# An antibody Fv against a HicA family toxin

Let me begin with an aspartate. It sits in a loop of our target, a type II toxin-antitoxin system HicA family toxin from Pseudomonadota, carrying a negative charge just ahead of two consecutive arginines.

Here is the target: MNGREFVRRARGYAKRTSQAFSFDARRGKGSHGVLYLGDRRTVVQHGELKPGTLRNMLRQLEIPKEDF

And here is the starting Fv: VH: QVQLVQSGSEVKKPGASVTVSCKASGYTFTLFAIHWVRQAPGQGLEWIGWILLTNGATNYGQKFEDRVSMTRETSISTAYMELRSLRSDDTAVYYCLTRDNLTPGYSAYWGQGTLVTVSS VL: DIQMTQSPSTLSASVGDRVTITCRASQTVYFLLAWYQQKPGKAPNILIYKADNLANGVPARFSGGGSGTEFTLTISGLQPDDFATYYCQQTAFGHTTFGQGTKVEIK

Structure prediction before any mutation:
């Protein structure tokens, strides 16, 4: 899964859970963005996400793996 | 070392407004949201809302939407909650809290509470 | 808003007892449920996050369980320090909500 697909799925999760969602493509360093889900945030890297990175992003956003 | 220190107790009359402050230390202020929660005497916890400290975006509980304002002053690491048009049933201890969602494990940090008494 | 209902409202127990508190959500909150302990005159402290994960520094006699709409907090071998009020909180939805609380009193 790449960063763009991650943002798309996270937006869908936010809608299902009635949580605030925004993505700031310019706030992260390098080619990264910052994703806000409710009161939580994670850095979204450009390109393919390694499994460990993906797991950490879901943990930080408190998104259940089974709903993602 | 994360600390949230709140302003002192307040006594107000019905119809007035109150502002409670919450000063954070021991971490980078803008990393986490600040939540506000209140507890009336002998009652449970009631969520009021949160503010994102990077951009000032807010999310208020439906009960409070028309009476609450949450702001921050990042230069002094302080969040504020204003509650307007006070009634006697707004008498409560008001807490600010933050939680670290970035570090593995889970940490939640609460202010000491601010008693707001609304009486005639 | 999601309604969170705790039971019982009050529980009398003795030191050494095993006690179980339940929390029911009006719709699925997945596993995104926290438990807090509050002692008189103090702010609450987190005990459990994500239904069954023990927060840092919390004694091993505390455990959480459940998912979806039904959750439990269990204290195995109740200690004098555990007489307090306990709250569940759902964090799955944008307007987070607390249960009404369960007071654990000495018998």
């Amino acid at each position: 899964m790449n960063g763009r697909e991650f943002v798309r799925r996270a937006r869908g999760y936010a809608k299902r859970t009635s949580q605030a969602f925004s993505f700031d493509a310019r706030r992260g360093k390098g080619s990264h963005g910052v994703l806000y889900l409710g009161d939580r945030r994670t850095v979204v890297q450009h390109g393919e996400l390694k499994p460990g990175t993906l797991r950490n992003m879901l943990r930080q956003l408190e998104i259940p793996k089974e709903d993602f | 070392q994360v600390q949230l220190v709140q302003s002192g107790s307040e006594v107000k009359k019905p119809g007035a407004s109150v502002t409670v402050s919450c000063k954070a230390s021991g971490y980078t202020f803008t990393l986490f949201a600040i939540h506000w929660v209140r507890q009336a005497p002998g009652q449970g916890l009631e969520w009021i809302g949160w503010i994102l400290l990077t951009n000032g975006a807010t999310n208020y509980g439906q009960k409070f939407e028309d009476r609450v304002s949450m702001t921050r002053e990042t230069s002094i690491s302080t969040a504020y909650m204003e509650l307007r048009s006070l009634r006697s049933d707004d008498t409560a201890v008001y807490y600010c809290l933050t939680r670290d969602n970035l570090t593995p494990g889970y940490s939640a940090y609460w202010g000491q509470g601010t008693l707001v008494t609304v009486s005639s | 808003d999601i309604q969170m209902t705790q039971s019982p409202s009050t529980l009398s127990a003795s030191v050494g007892d095993r006690v179980t508190i339940t929390c029911r959500a009006s719709q699925t909150v997945y596993f995104l449920l926290a438990w807090y302990q509050q002692k008189p005159g103090k702010a609450p402290n987190i005990l459990i996050y994500k239904a069954d994960n023990l927060a840092n520094g919390v004694p091993a006699r505390f455990s959480g369980g459940g998912s979806g709409t039904e959750f439990t907090l269990t204290i195995s071998g109740l200690q004098p320090d555990d007489f307090a009020t306990y709250y569940c909180q759902q964090t799955a939805f944008g307007h987070t909500t607390f249960g009404q609380g369960t007071k654990v009193e000495i018998k």

That aspartate is D39. I will mark binder residues H: for heavy chain and L: for light, numbered sequentially along each, and leave target residues unprefixed. Every structure and binding outcome here was computed, and none was measured. Each variant was compared with the parent sequence, meaning the best design up to that point.

## The tips of CDR-H3 and CDR-L3

We start with H:L102G. The leucine in CDR-H3 lay against R41 and Q60, while its backbone hydrogen-bonded to R59 and Q60. Predicted binding was greatly reduced, and the variant could not be placed reliably on the target. Glycine probably cost both the packing and the loop's shape.

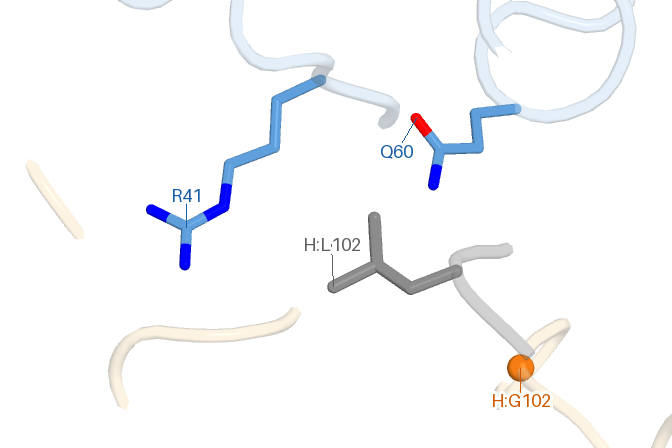
H:L102G near R41 and Q60, with the old side chain gray, the new one orange and target residues blue. Only one of the repeated predictions is pictured each time, with dashes for its possible hydrogen bonds; the text follows the consensus of the predictions, so the two can differ.

Over in CDR-L3, L:G94L replaced a glycine whose backbone hydrogen-bonded to that of T17. This variant ranked lower. The leucine rested on S18, Q19 and A20, but the bond was gone, suggesting that a side chain obstructed the close approach of the backbones.

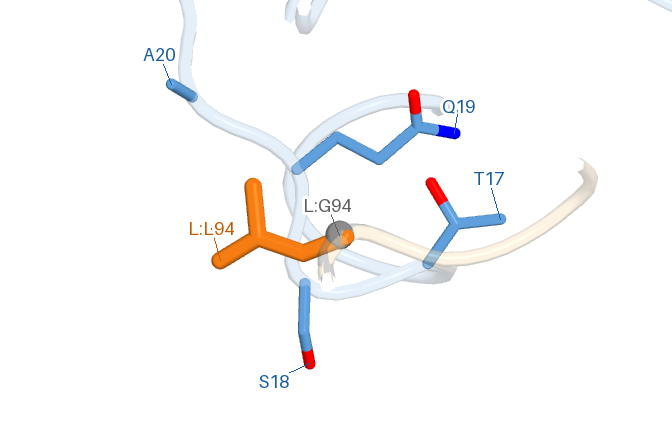
L:G94L with target residues T17, S18, Q19 and A20.

## Around R40, Y36 and P64

Now take H:N101T together with L:F31Y. The asparagine packed against R40 and hydrogen-bonded to the backbone of R41 and Q60, and the CDR-L1 phenylalanine sat on P64. The pair was predicted to be beneficial and entered the parent sequence. Threonine kept only the R40 packing, tyrosine stayed on P64, and neighboring contacts with Q60 and E62 lapsed. Those contacts do not explain the gain.

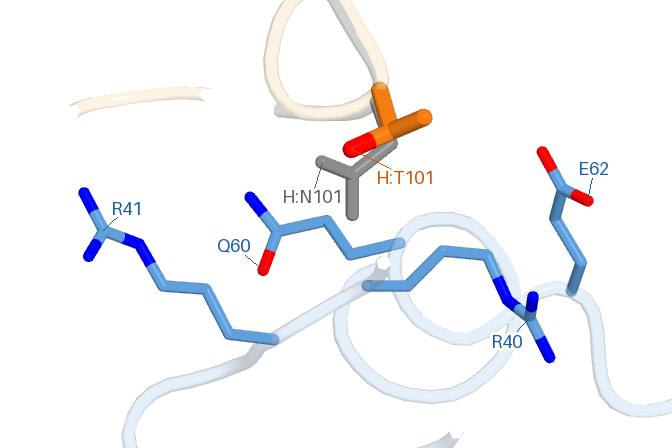
H:N101T beside R40, R41, Q60 and E62.

The next variant combined H:L52Q and H:Y106N. The CDR-H2 leucine leaned on D39, whereas the CDR-H3 tyrosine had no lasting contact with the target. Predicted binding was improved, and both replacements were carried forward. Glutamine packed against Y36, and asparagine just grazed E62. Polar amides may suit these acidic surroundings, though I cannot divide the credit.

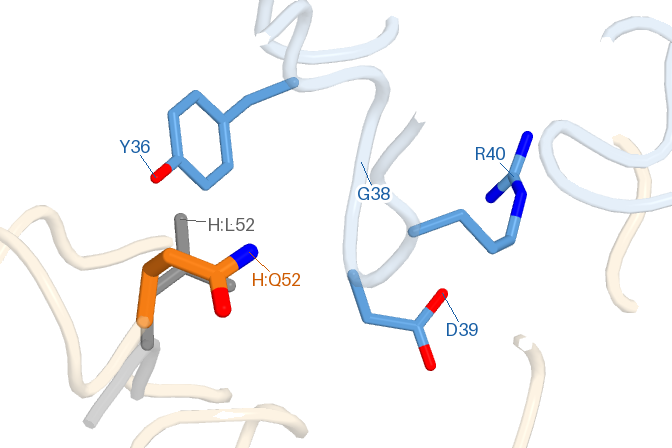
H:L52Q among Y36, G38, D39 and R40.

What about L:Y31F, which returned the tyrosine on P64 to phenylalanine? The predicted effect was negative. The ring left P64 and only brushed E66, although the backbone of H:L31 gained a hydrogen bond to R41. The hydroxyl may help position the ring, and tyrosine plausibly contributed to the earlier paired gain.

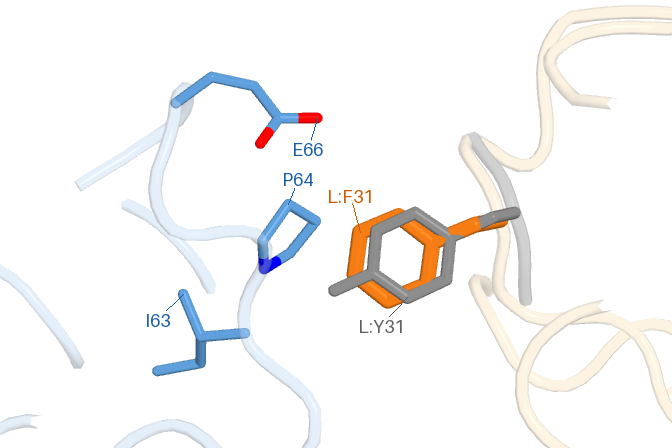
L:Y31F with I63, P64 and E66.

Staying with the light chain, we come to L:L32H with L:F93N. The leucine touched P64, and the phenylalanine covered T17. This combination ranked far lower. Histidine lay against E62, and asparagine scarcely reached S18 and Q19. L:Y30 picked up R16 and T17, while heavy-chain contacts with A20, D39 and Q60 were lost. Losing nonpolar packing may have shifted the whole Fv, but either replacement could have been responsible.

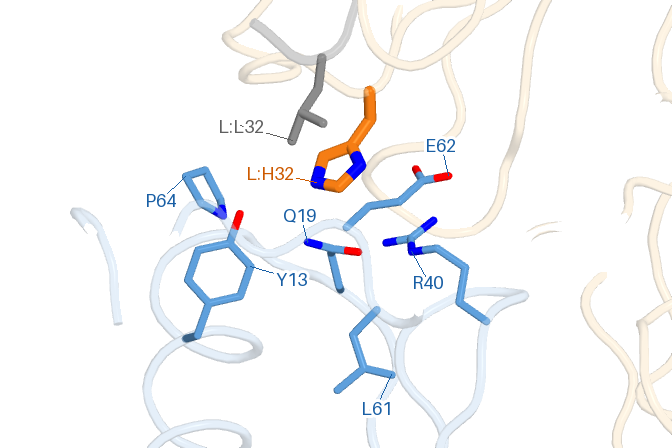
L:L32H with Y13, Q19, R40, L61, E62 and P64.

## The helix at R59 and the stretch from E62 to D67

Back in CDR-H3, H:L102E was paired with H:P104I. The leucine still held R41, R59 and Q60, and the proline rested against R59. Together the replacements were predicted to be strongly deleterious. Glutamate hardly met R59 and Q60, and isoleucine found no stable partner. Nearby arginines were apparently not enough to reward an acid, although losing proline's rigidity may also have mattered.

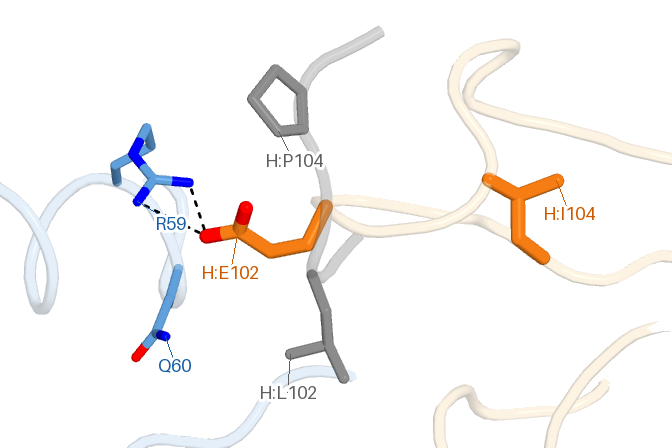
H:L102E and H:P104I near R59 and Q60, with the old binder superimposed on the new pose.

Then came L:Y30R, at a CDR-L1 tyrosine that packed against P64 and D67 and hydrogen-bonded to D67. It was expected to help, and it joined the parent sequence. Arginine preserved the packing and formed a salt bridge with D67, while the backbone of H:L31 bonded to R41. A long, positive side chain seems well matched to this acidic end of the toxin.

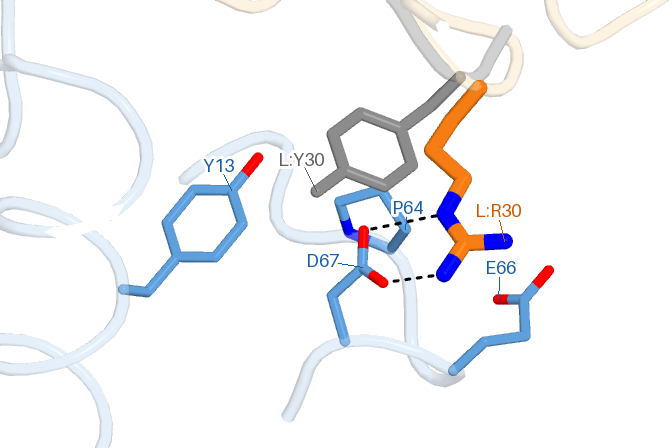
L:Y30R with Y13, P64, E66 and D67.

Here is L:L32H by itself, with the leucine now lying against both E62 and P64. Predicted binding was sharply reduced. Histidine kept that packing and even hydrogen-bonded to the E62 backbone, but look at what went missing: L:R30 on P64, L:G94 on T17 and H:L31 on R41. I infer that the flat, polar ring fitted poorly and disturbed the wider interface.

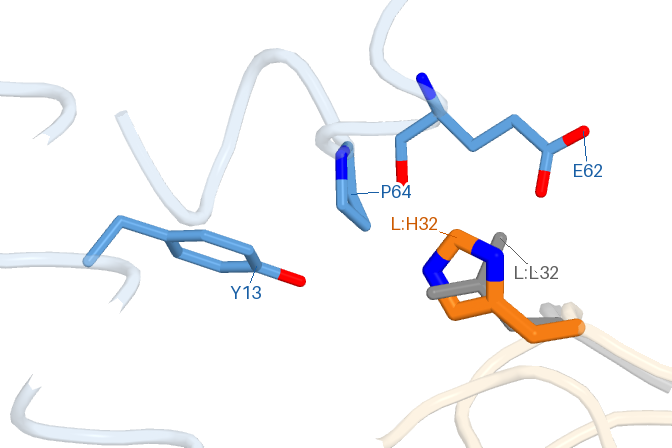
L:L32H beside Y13, E62 and P64.

## The loops at Q19 and D39

L:G94Y put an aromatic ring on the residue whose backbone paired with T17. This was expected to hurt. Tyrosine settled against S18 and Q19 without the T17 bond, and a hydrogen bond that H:N106 had been making to E62 disappeared too. As with leucine, added packing seemed a poor exchange for backbone pairing.

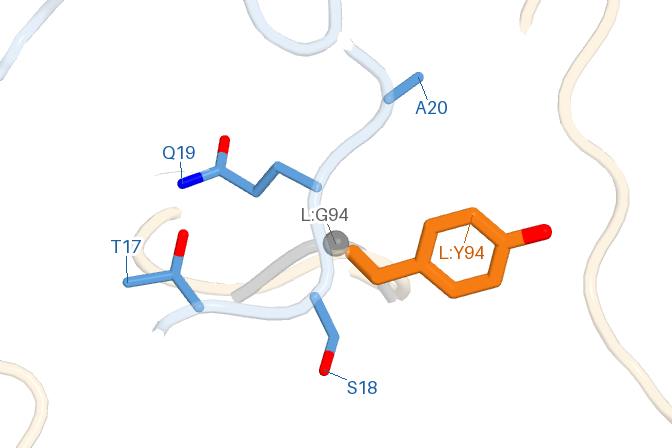
L:G94Y with T17, S18, Q19 and A20.

Consider H:W50Y alongside L:L32H. The CDR-H2 tryptophan spanned A20, G38 and D39, and the leucine contacted E62 and P64. The predicted effect was strongly negative. Tyrosine gave up A20 but hydrogen-bonded to the G38 backbone, and histidine retained the leucine's partners. H:T54 reached Y36 and L:R30 formed a salt bridge with E66, while L:G94 lost T17. Since the histidine alone had fared as poorly, we cannot judge the tyrosine.

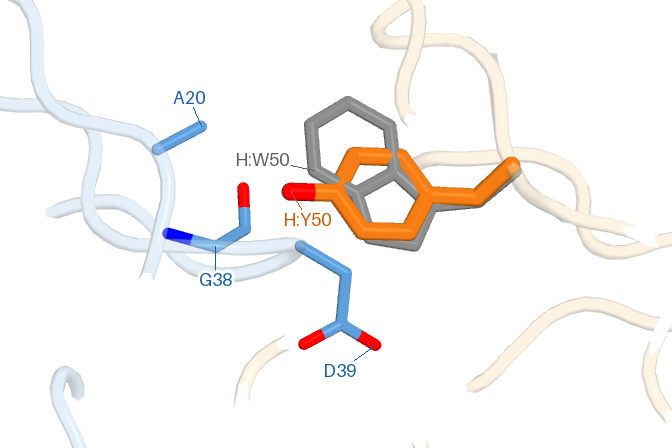
H:W50Y against A20, G38 and D39.

H:R99T changed the CDR-H3 arginine that formed salt bridges with D39 and E62, close to the like charge of R40. The variant ranked much lower. Threonine made no persistent contact, and other heavy-chain contacts with R41, R59 and Q60 fell away, although H:T54 gained Y36. Pairing with the acids probably outweighed any repulsion from R40 and steadied the surrounding loops.

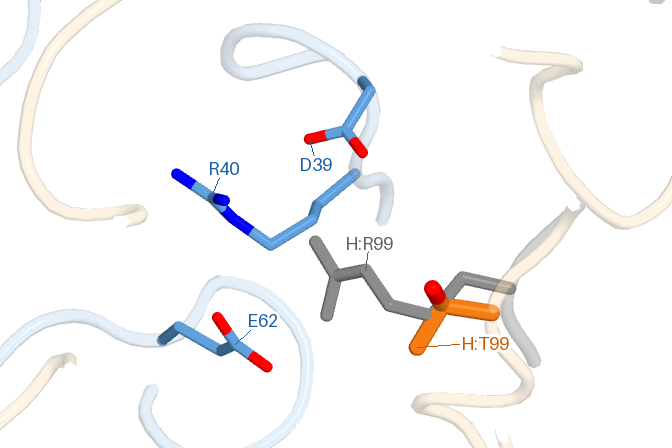
H:R99T with D39, R40 and E62.

## Either side of E62

Nearby, H:N106T replaced the asparagine that hydrogen-bonded to E62. It was predicted to be neutral, so the parent sequence stayed as it was. Threonine only skimmed E62, which suggests that this hydrogen bond contributed little.

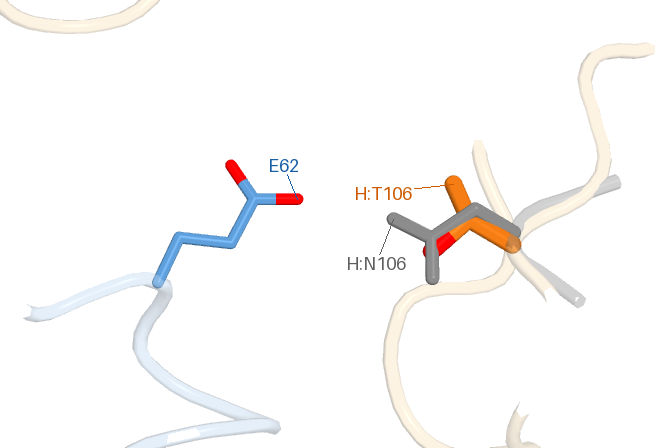
H:N106T next to E62.

Another variant joined L:L32H, at the leucine on E62 and P64, to L:G94D, at the glycine bonded to T17. Predicted binding was reduced. Histidine kept its packing, while aspartate traded T17 for contact with Q19 and a hydrogen bond to the A20 backbone. H:W50 lost D39, and L:R30 lost P64. The drop was milder than with histidine alone, so the new bond may have compensated in part.

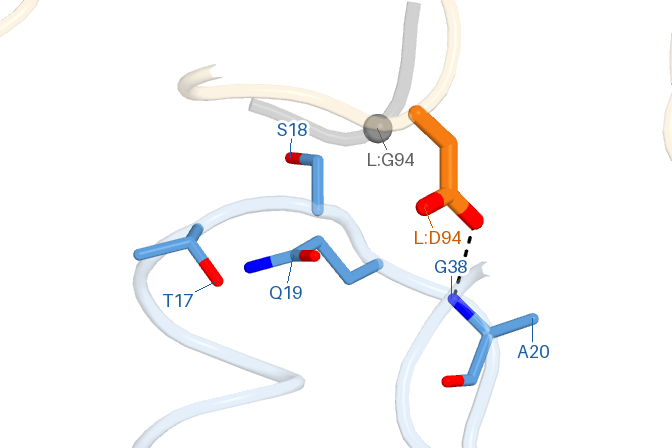
L:G94D with T17, S18, Q19, A20 and G38.

H:L102V shortened the leucine that packed against R41 and bonded through its backbone to R59 and Q60. The replacement was predicted to be deleterious. Valine retained only the R59 bond, and a backbone bond from H:T30 to R41 was lost. It fell less far than glycine had, consistent with a need for nonpolar bulk that reaches R41.

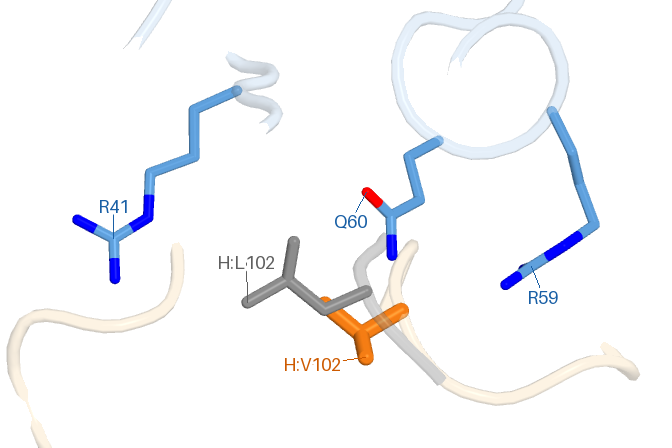
H:L102V near R41, R59 and Q60.

Turn now to L:R30F with L:A92S. The arginine packed against P64 and D67 and paired with the latter's charge, and the alanine's backbone hydrogen-bonded to Q19. This pair was expected to hurt badly. Phenylalanine kept the packing without the salt bridge, serine made only glancing contact with Q19, and L:L32 and L:G94 let go of P64 and T17. The lost charge and a displaced CDR-L3 could each have contributed.

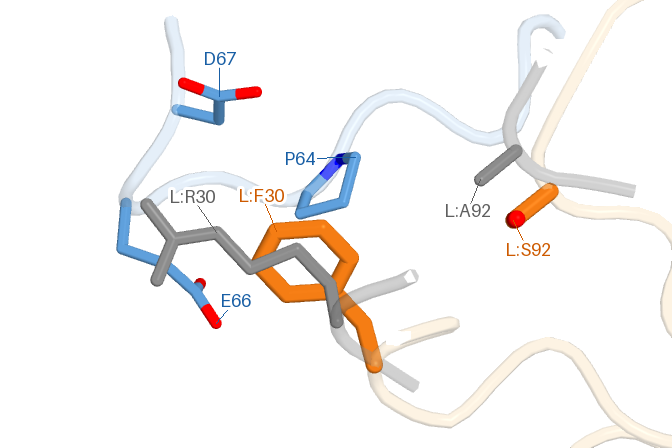
L:R30F and L:A92S, with target residues P64, E66 and D67.

## The whole interface

The best design carried H:L52Q, H:N101T, H:Y106N, L:Y30R and L:F31Y. It ranked far higher than the start, and its interface was predicted with confidence.

Here is its sequence: VH: QVQLVQSGSEVKKPGASVTVSCKASGYTFTLFAIHWVRQAPGQGLEWIGWIQLTNGATNYGQKFEDRVSMTRETSISTAYMELRSLRSDDTAVYYCLTRDTLTPGNSAYWGQGTLVTVSS VL: DIQMTQSPSTLSASVGDRVTITCRASQTVRYLLAWYQQKPGKAPNILIYKADNLANGVPARFSGGGSGTEFTLTISGLQPDDFATYYCQQTAFGHTTFGQGTKVEIK

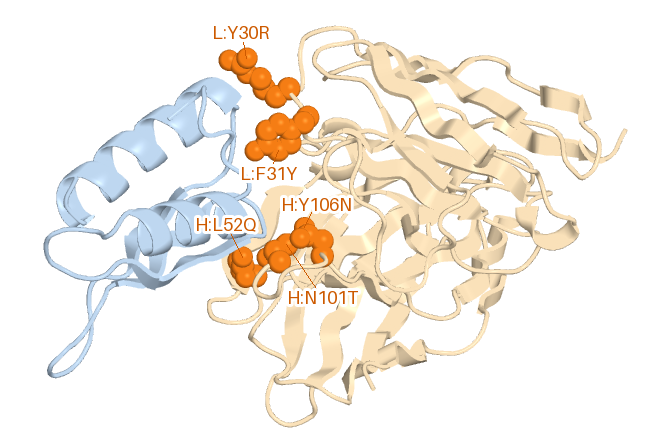
The final complex, with the target pale blue, the binder pale orange and side chains that differ from the start as orange spheres.

So what did the predictions favor? First, long positive side chains facing the target's acids: H:R99 between D39 and E62, and L:R30 at D67. H:A33, H:H35 and H:W50 also surrounded D39, though none was tested alone.

Second, they favored well-fitted packing, with leucine at H:102 against R41, leucine at L:32 against E62 and P64, and tyrosine over phenylalanine at L:31. Third, they favored glycine at L:94, leaving room for backbone pairing with T17. Glutamine at H:52 and threonine at H:101 were supported only as members of pairs, and H:106 accepted either asparagine or threonine.

By these predictions, you should avoid removing those positive charges, shrinking H:102, placing histidine at L:32 or adding bulk at L:94. A new contact on this toxin was often a poor bargain when it came at the cost of those already in place.